# Mutating a minibinder against a Deinococcus peptidase-domain protein

The target is a peptidase S24/S26A/S26B/S26C domain-containing protein from Deinococcus.

Target sequence: MRINPIVEKLKSGQEVTFKPRGNSMVPLIYSGQEVTLEPLTDQHVLKEKMIVYVQVAGNVYLHLISAIEGTRYQISNNRGRANGWVGRDRIYGVLKT

Starting minibinder: DEDAEMEALLRRAAERGVKATVSVGDKIYENVTHTAKGYNLSVFRPGEKKPLHRLDIKDLHLLDIDKNGILTLVAQNGVLNVPVSELNR

Predicted complex (target, then binder):
């Protein structure tokens, strides 16, 4: 049984390409735009404005790191709405540019 | 387009009451049915009128059919797996 095939691919060390819908990341990501995520590795240095595939409070988002406080990362959409704070273990992949 | 074809299959599966599986967090619910309401896809246990869960389809991540005829819908708040091979009968 597959829970979230995007997360499963990322956890297996594979890139994943898909076409997310929604307008909360416009103009950084338009609805239906093809995106490719790379798995989060120890080589990644997470920074503000990086776009990540992340779980916040049971929901999964393709959103921005909007703030960093120590080992905690604030996740927000591109319309000013914060989703919450997470640790690195909740970040599955990074948008490949 | 391919998304329109998969959306049509999803609507047809809903109309025919095809039994599906939904994953919400770490929980898996089998034998569910679904209907679209606004920006949500409501998911029901057998015989129940109140939805078990509502998938947010405004912010859909993935709609895909695998080689086994399973349509997978990934929303930000859950995953629905619908066997669509029965719709070819």
């Amino acid at each position: 049984m597959r829970i979230n095939p995007i997360v499963e691919k990322l956890k297996s060390g594979q890139e994943v390409t898909f076409k997310p819908r929604g307008n909360s990341m416009v103009p950084l990501i338009y609805s239906g735009q093809e995106v490719t995520l790379e798995p989060l590795t120890d080589q990644h240095v997470l920074k503000e404005k990086m776009i990540v595939y992340v779980q916040v409070a049971g929901n999964v988002y393709l959103h921005l790191i909007s703030a960093i406080e120590g080992t905690r990362y604030q996740i927000s959409n591109n319309r000013g709405r914060a989703n919450g704070w997470v640790g690195r273990d909740r970040i599955y992949g990074v948008l490949k540019t | 387009d391919e998304d329109a074809e998969m959306e049509a299959l999803l609507r047809r599966a809903a109309e025919r009451g095809v039994k599906a599986t939904v994953s919400v967090g770490d929980k898996i619910y089998e034998n569910v049915t679904h209907t679209a309401k606004g920006y949500n896809l409501s998911v029901f246990r057998p015989g129940e009128k109140k939805p078990l869960h509502r998938l947010d389809i405004k912010d859909l991540h993935l709609l895909d059919i695998d080689k086994n005829g399973i349509l997978t819908l990934v929303a930000q708040n859950g995953v629905l797996n619908v066997p669509v091979s029965e719709l070819n009968r």

All structures and binding verdicts here come from computation, not measurement.

## Q76D

Q76D seems to help predicted binding. At this binder loop position, glutamine and aspartate both make a backbone-to-backbone hydrogen bond with target V60 and rest against target Y61. The side chain becomes shorter and negative, but the unchanged contacts do not explain the gain. This mutant becomes the running best.

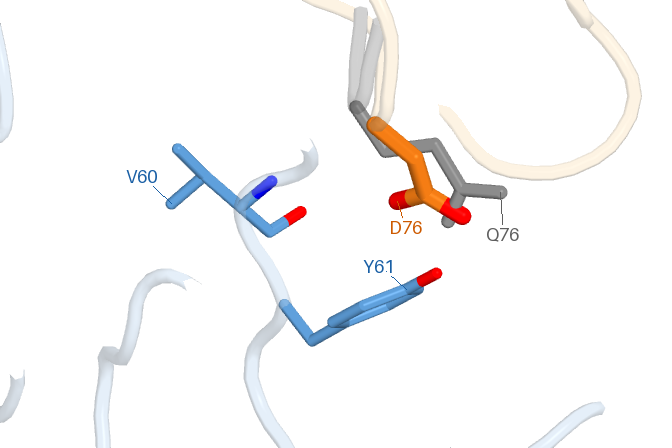
Q76D beside target V60 and Y61, with the old side chain gray, the new one orange and target residues blue. In every panel, a dashed line is a polar contact in that particular model; some don't hold up in repeat predictions, and the text doesn't count them.

## E30L

With E30L, predicted binding goes down sharply. Neither residue, on the binder's second strand, holds a contact with the target. Elsewhere, binder H61 loses its packing and hydrogen bond with target V60 and meets target F18, while binder V79 picks up target R2. The harm therefore looks indirect, and E30 stays.

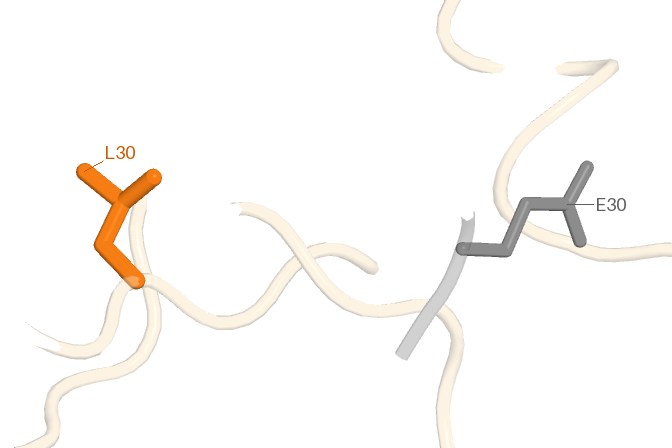
E30L, with the old binder overlaid on the new pose and no target residue near enough to draw.

## H61Q

With H61Q in place, the modelled binder binds much worse than the running best. Glutamine, on the fifth strand, preserves histidine's hydrogen bonds to target Y53 and the V60 backbone, and still leans on Y53. It loses the packing against V60, suggesting that the flat ring matters beyond its hydrogen bonds. H61 is retained.

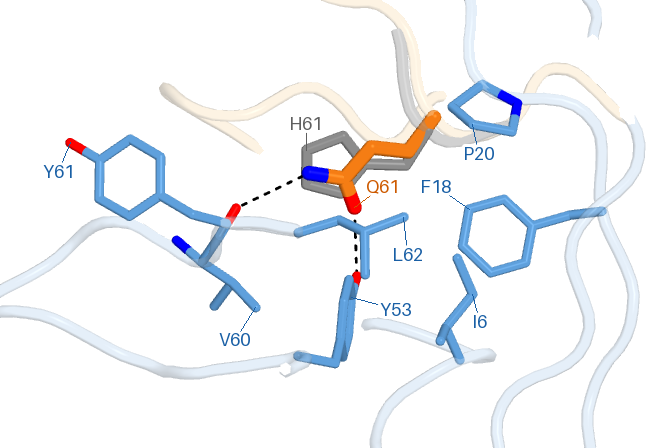
H61Q among target residues including F18, Y53, V60 and Y61.

## E30V

When it comes to E30V, computed binding gets far worse. Valine makes no lasting target contact, and the shifts seen with leucine recur, including binder H61's separation from target V60. Binder D3 also stops packing against target R21. Both hydrophobic replacements are dropped, hinting that glutamate supports the binding geometry from a distance.

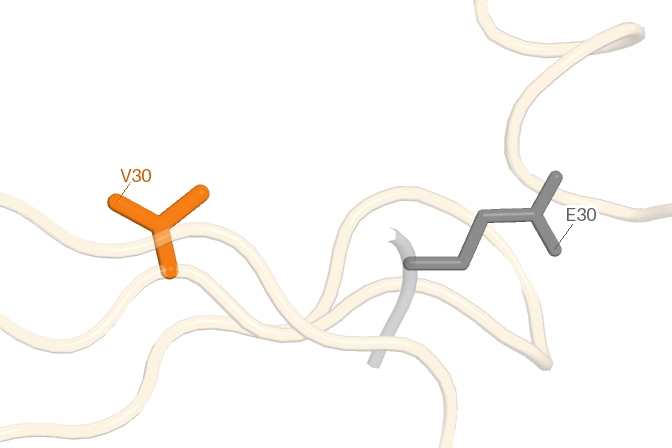
E30V, with the old binder superposed on the new pose and no target residue within drawing range.

## L60D

L60D seems to hurt predicted binding badly. The binder's loop leucine lies against target R21, and their backbones share a hydrogen bond. With aspartate, the complex cannot be modelled reliably. A short, charged group may be a poor substitute for nonpolar packing, even beside an arginine. L60 stays.

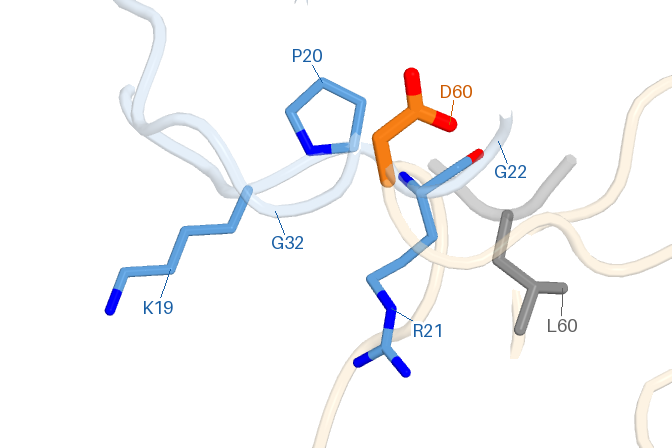
L60D laid onto the earlier pose, near target K19, P20, R21 and G22.

## D3L+L60E+D76H+V79I

What happens with D3L+L60E+D76H+V79I is that expected binding falls steeply. In the running best, binder D3 forms a salt bridge with target R21, while binder L60, D76 and V79 touch target R21, Y61 and N4, respectively. The mutant has no dependable placement and is discarded. Leucine cannot form that salt bridge, but no single mutation can be blamed.

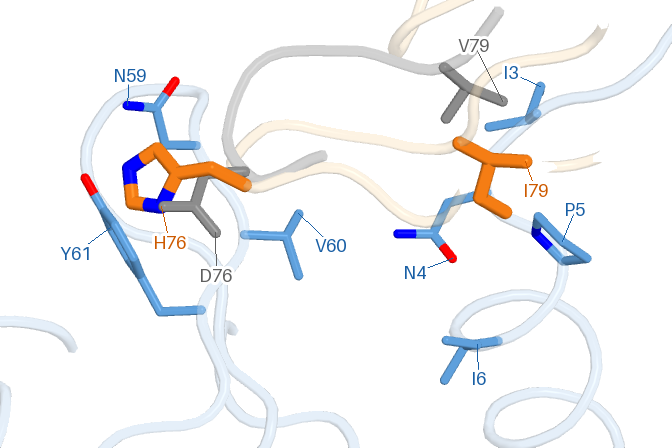
D76H and V79I overlaid on the earlier pose, with target residues including I3, N4, V60 and Y61.

## I28Y

With I28Y in place, the binder is predicted to bind far less well. Isoleucine on the second strand makes a nonpolar contact with target M1. Tyrosine is larger and more polar and may fit poorly, though the mutant's pose is too uncertain to tell. It is not kept.

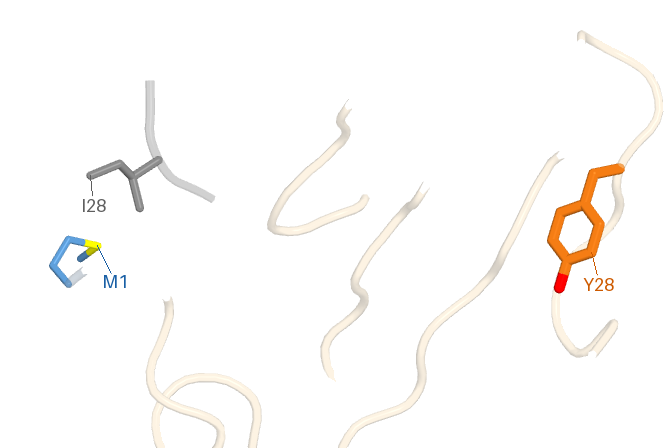
I28Y placed on the earlier pose, next to target M1.

## I28A

As for I28A, modelled binding gets much worse. Alanine loses target M1 and the binder shifts. Its first helix gains contacts with target S31 and R21, but binder D3 no longer packs against R21 and binder H61 lets go of target V60. Together with the tyrosine result, this suggests a need for medium hydrophobic bulk, and I28 remains.

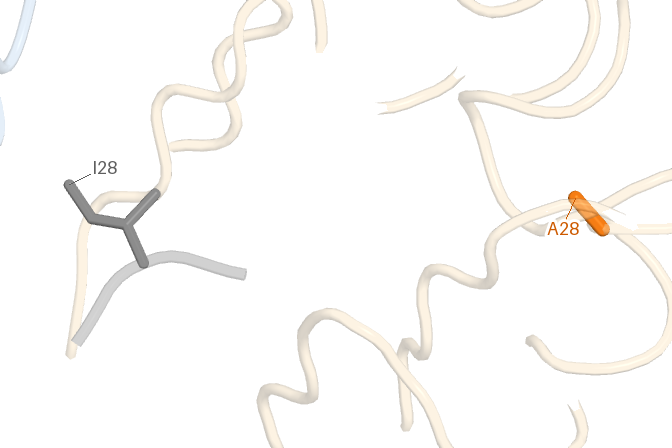
I28A, with the old binder laid onto the new pose and no target residue close enough to show.

## N81D

N81D appears to help in the predictions. Asparagine on the binder's seventh strand only grazes target R2, and aspartate has no persistent contact. A negative charge near that arginine could be favorable, but the contacts do not establish this. The running best now carries Q76D+N81D.

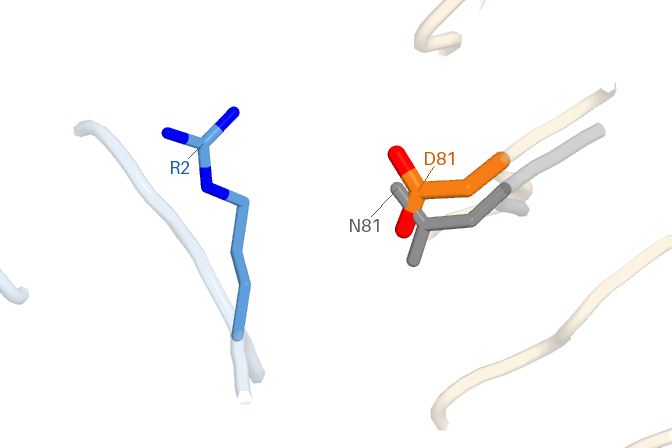
N81D with target R2.

## T72V

With T72V, computed binding drops a long way. Threonine on the binder's sixth strand lightly brushes target R2 and P5. Valine swaps its hydroxyl for a methyl group, and no trustworthy pose emerges. Such faint contacts do not explain so large a loss. The running best is unchanged.

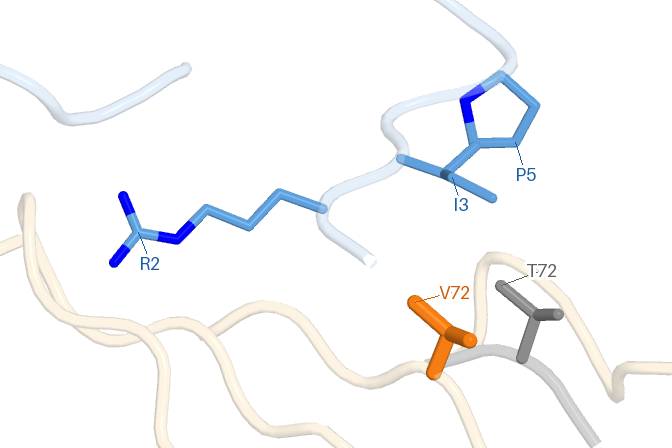
T72V near target R2, I3 and P5.

## D26E+D59V+V74A+V79F

Carrying D26E+D59V+V74A+V79F, the binder is expected to bind much worse. Beforehand, binder D26 skims target I3, binder D59 hydrogen-bonds to target N23 and S24, and the two valines cover target I3, N4 and P5. The mutant cannot be placed with confidence and is dropped. Lost hydrogen bonds and mismatched side-chain sizes could both contribute.

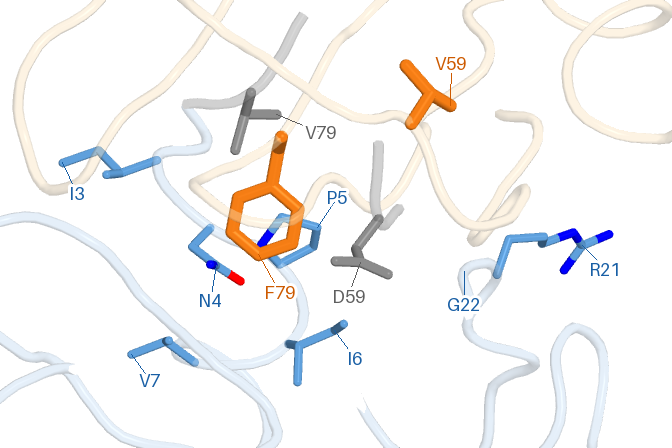
V79F and D59V overlaid on the earlier pose, with target residues including I3, N4, R21 and G22.

## D3E

When it comes to D3E, predicted binding stays about where it was. The longer acid on the binder's first helix keeps the salt bridge with target R21 but loses the packing against it. Charge seems to count for more than length here. The running best keeps D3.

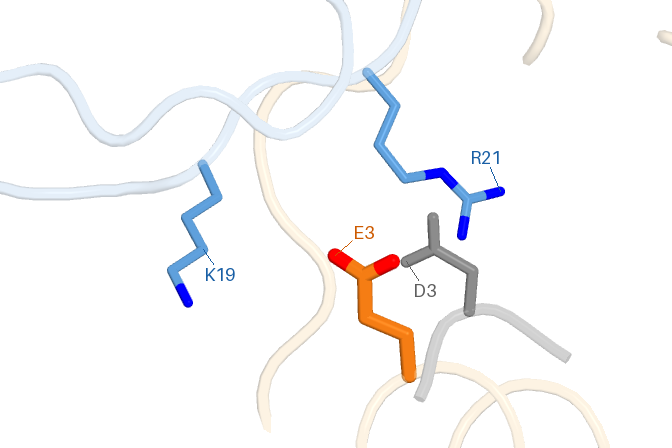
D3E beside target K19 and R21.

## G25S+L60M+N77K+V79I

G25S+L60M+N77K+V79I seems to hurt modelled binding severely. Binder loop residues G25 and N77 originally just reach target I3 and N59, respectively. Binder L60 bonds to the target R21 backbone, and binder V79 sits against target I3 and N4. The mutant's placement is unreliable and the four effects cannot be separated. None is carried forward.

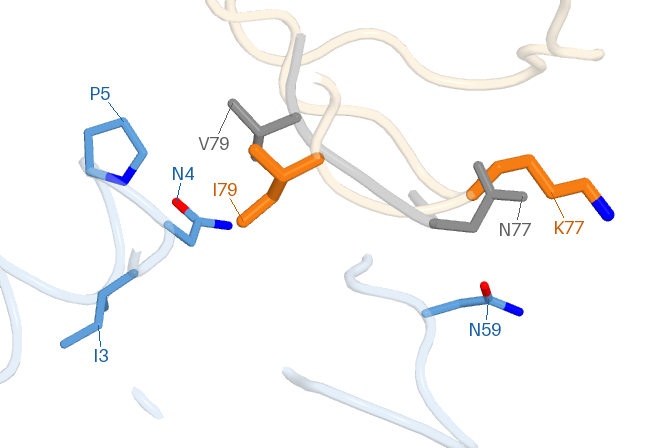
V79I and N77K with target I3, N4, P5 and N59.

## L62Y

What happens with L62Y is that predicted binding plunges. Leucine on the binder's fifth strand makes only glancing contact with target P5 and F18. Tyrosine yields no convincing pose, perhaps because its ring and hydroxyl are hard to accommodate beside these nonpolar residues. The leucine stays.

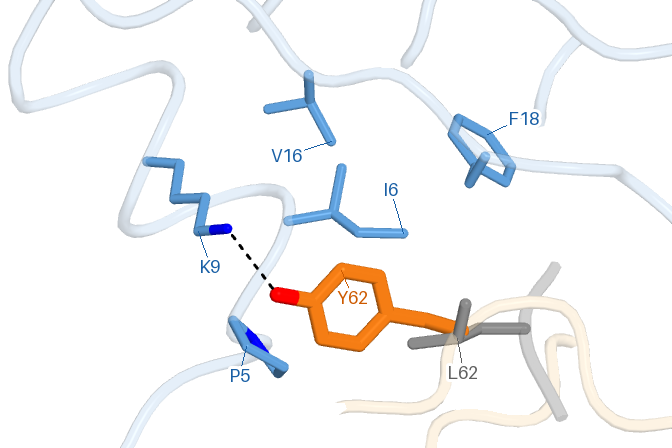
L62Y among target P5, I6, K9, V16 and F18.

## V79R

With V79R in place, computed binding is far weaker. Valine on the binder's seventh strand nestles against target I3 and N4, whereas arginine leaves the pose unresolved. A long, positive side chain plausibly suits neither this close packing nor nearby target R2. V79 is retained.

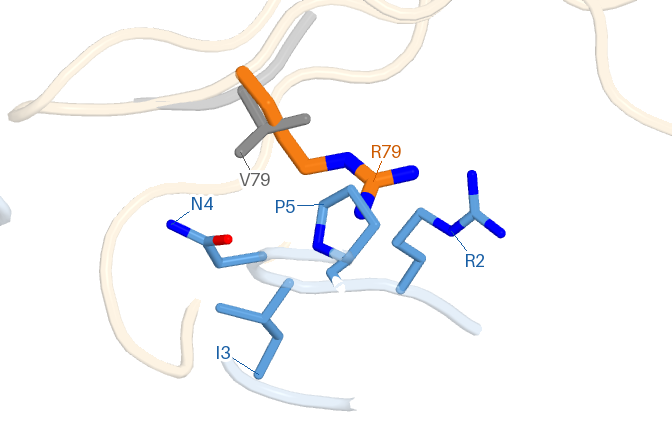
V79R laid onto the earlier pose, alongside target R2, I3, N4 and P5.

## D3E+L41I+I57L+T72V

As for D3E+L41I+I57L+T72V, predicted binding gets better. Binder E3 keeps the salt bridge with target R21, and position 41, on the third strand, still has no stable target contact. Binder loop residue L57 gains a backbone hydrogen bond to R21, and binder V72 now packs against target P5, a natural nonpolar partner.

Elsewhere, binder L60 and H61 add packing against target R21 and F18, respectively. Binder S23, D59 and H61 lose their hydrogen bonds to the target backbone at R2, N23 and V60.

Alone, D3E changes little and T72V is strongly unfavorable, so a mutation's effect appears to depend on its companions, and none earns sole credit. All four join the running best.

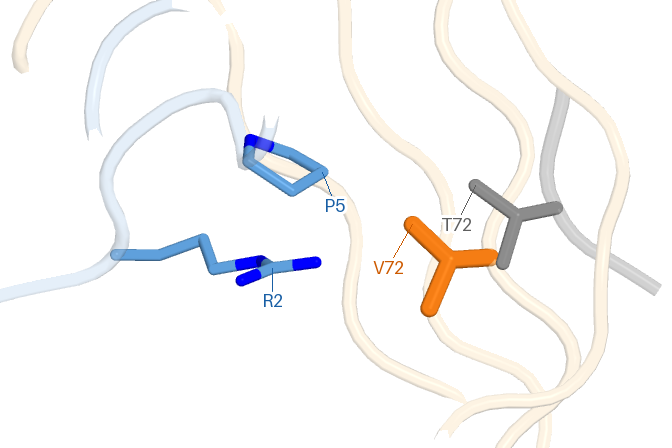
T72V with target R2 and P5.

## The resulting design: D3E+L41I+I57L+T72V+Q76D+N81D

This is the best design overall, with a confidently modelled interface and far better predicted binding than the start.

Final sequence: DEEAEMEALLRRAAERGVKATVSVGDKIYENVTHTAKGYNISVFRPGEKKPLHRLDLKDLHLLDIDKNGILVLVADNGVLDVPVSELNR

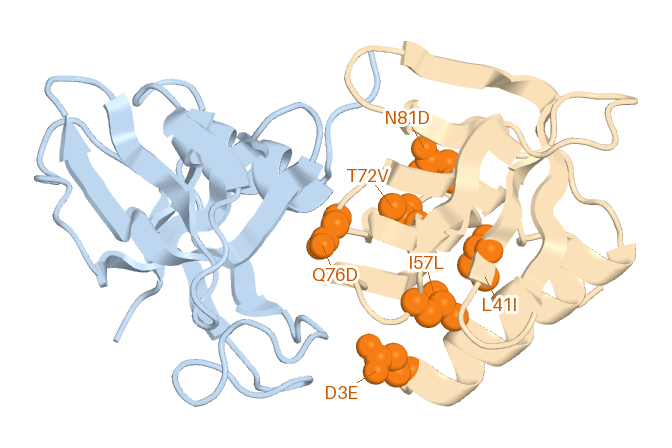
The whole final complex, with the target pale blue, the binder pale orange and side chains that differ from the start as orange spheres.

## What this target wants from a binder

Around target R21, the predictions favor acids at binder positions 3 and 7, backbone hydrogen bonds from 57 and 60, and leucine packing at 60. They favor histidine at binder position 61, against target F18, Y53 and V60, and aspartate at 76, beside target V60 and Y61.

Along the target's first five residues, the preferred binder side chains are mostly modest and hydrophobic: I28 against target M1 and R2, V79 against target N4, and V72 and V74 against target P5. In the final model, binder D81 adds a salt bridge with target R2.

The predictions disfavor tyrosine or alanine at binder position 28, leucine or valine at 30, aspartate at 60, glutamine at 61, tyrosine at 62 and arginine at 79. They favor valine at 72 only alongside its companion mutations.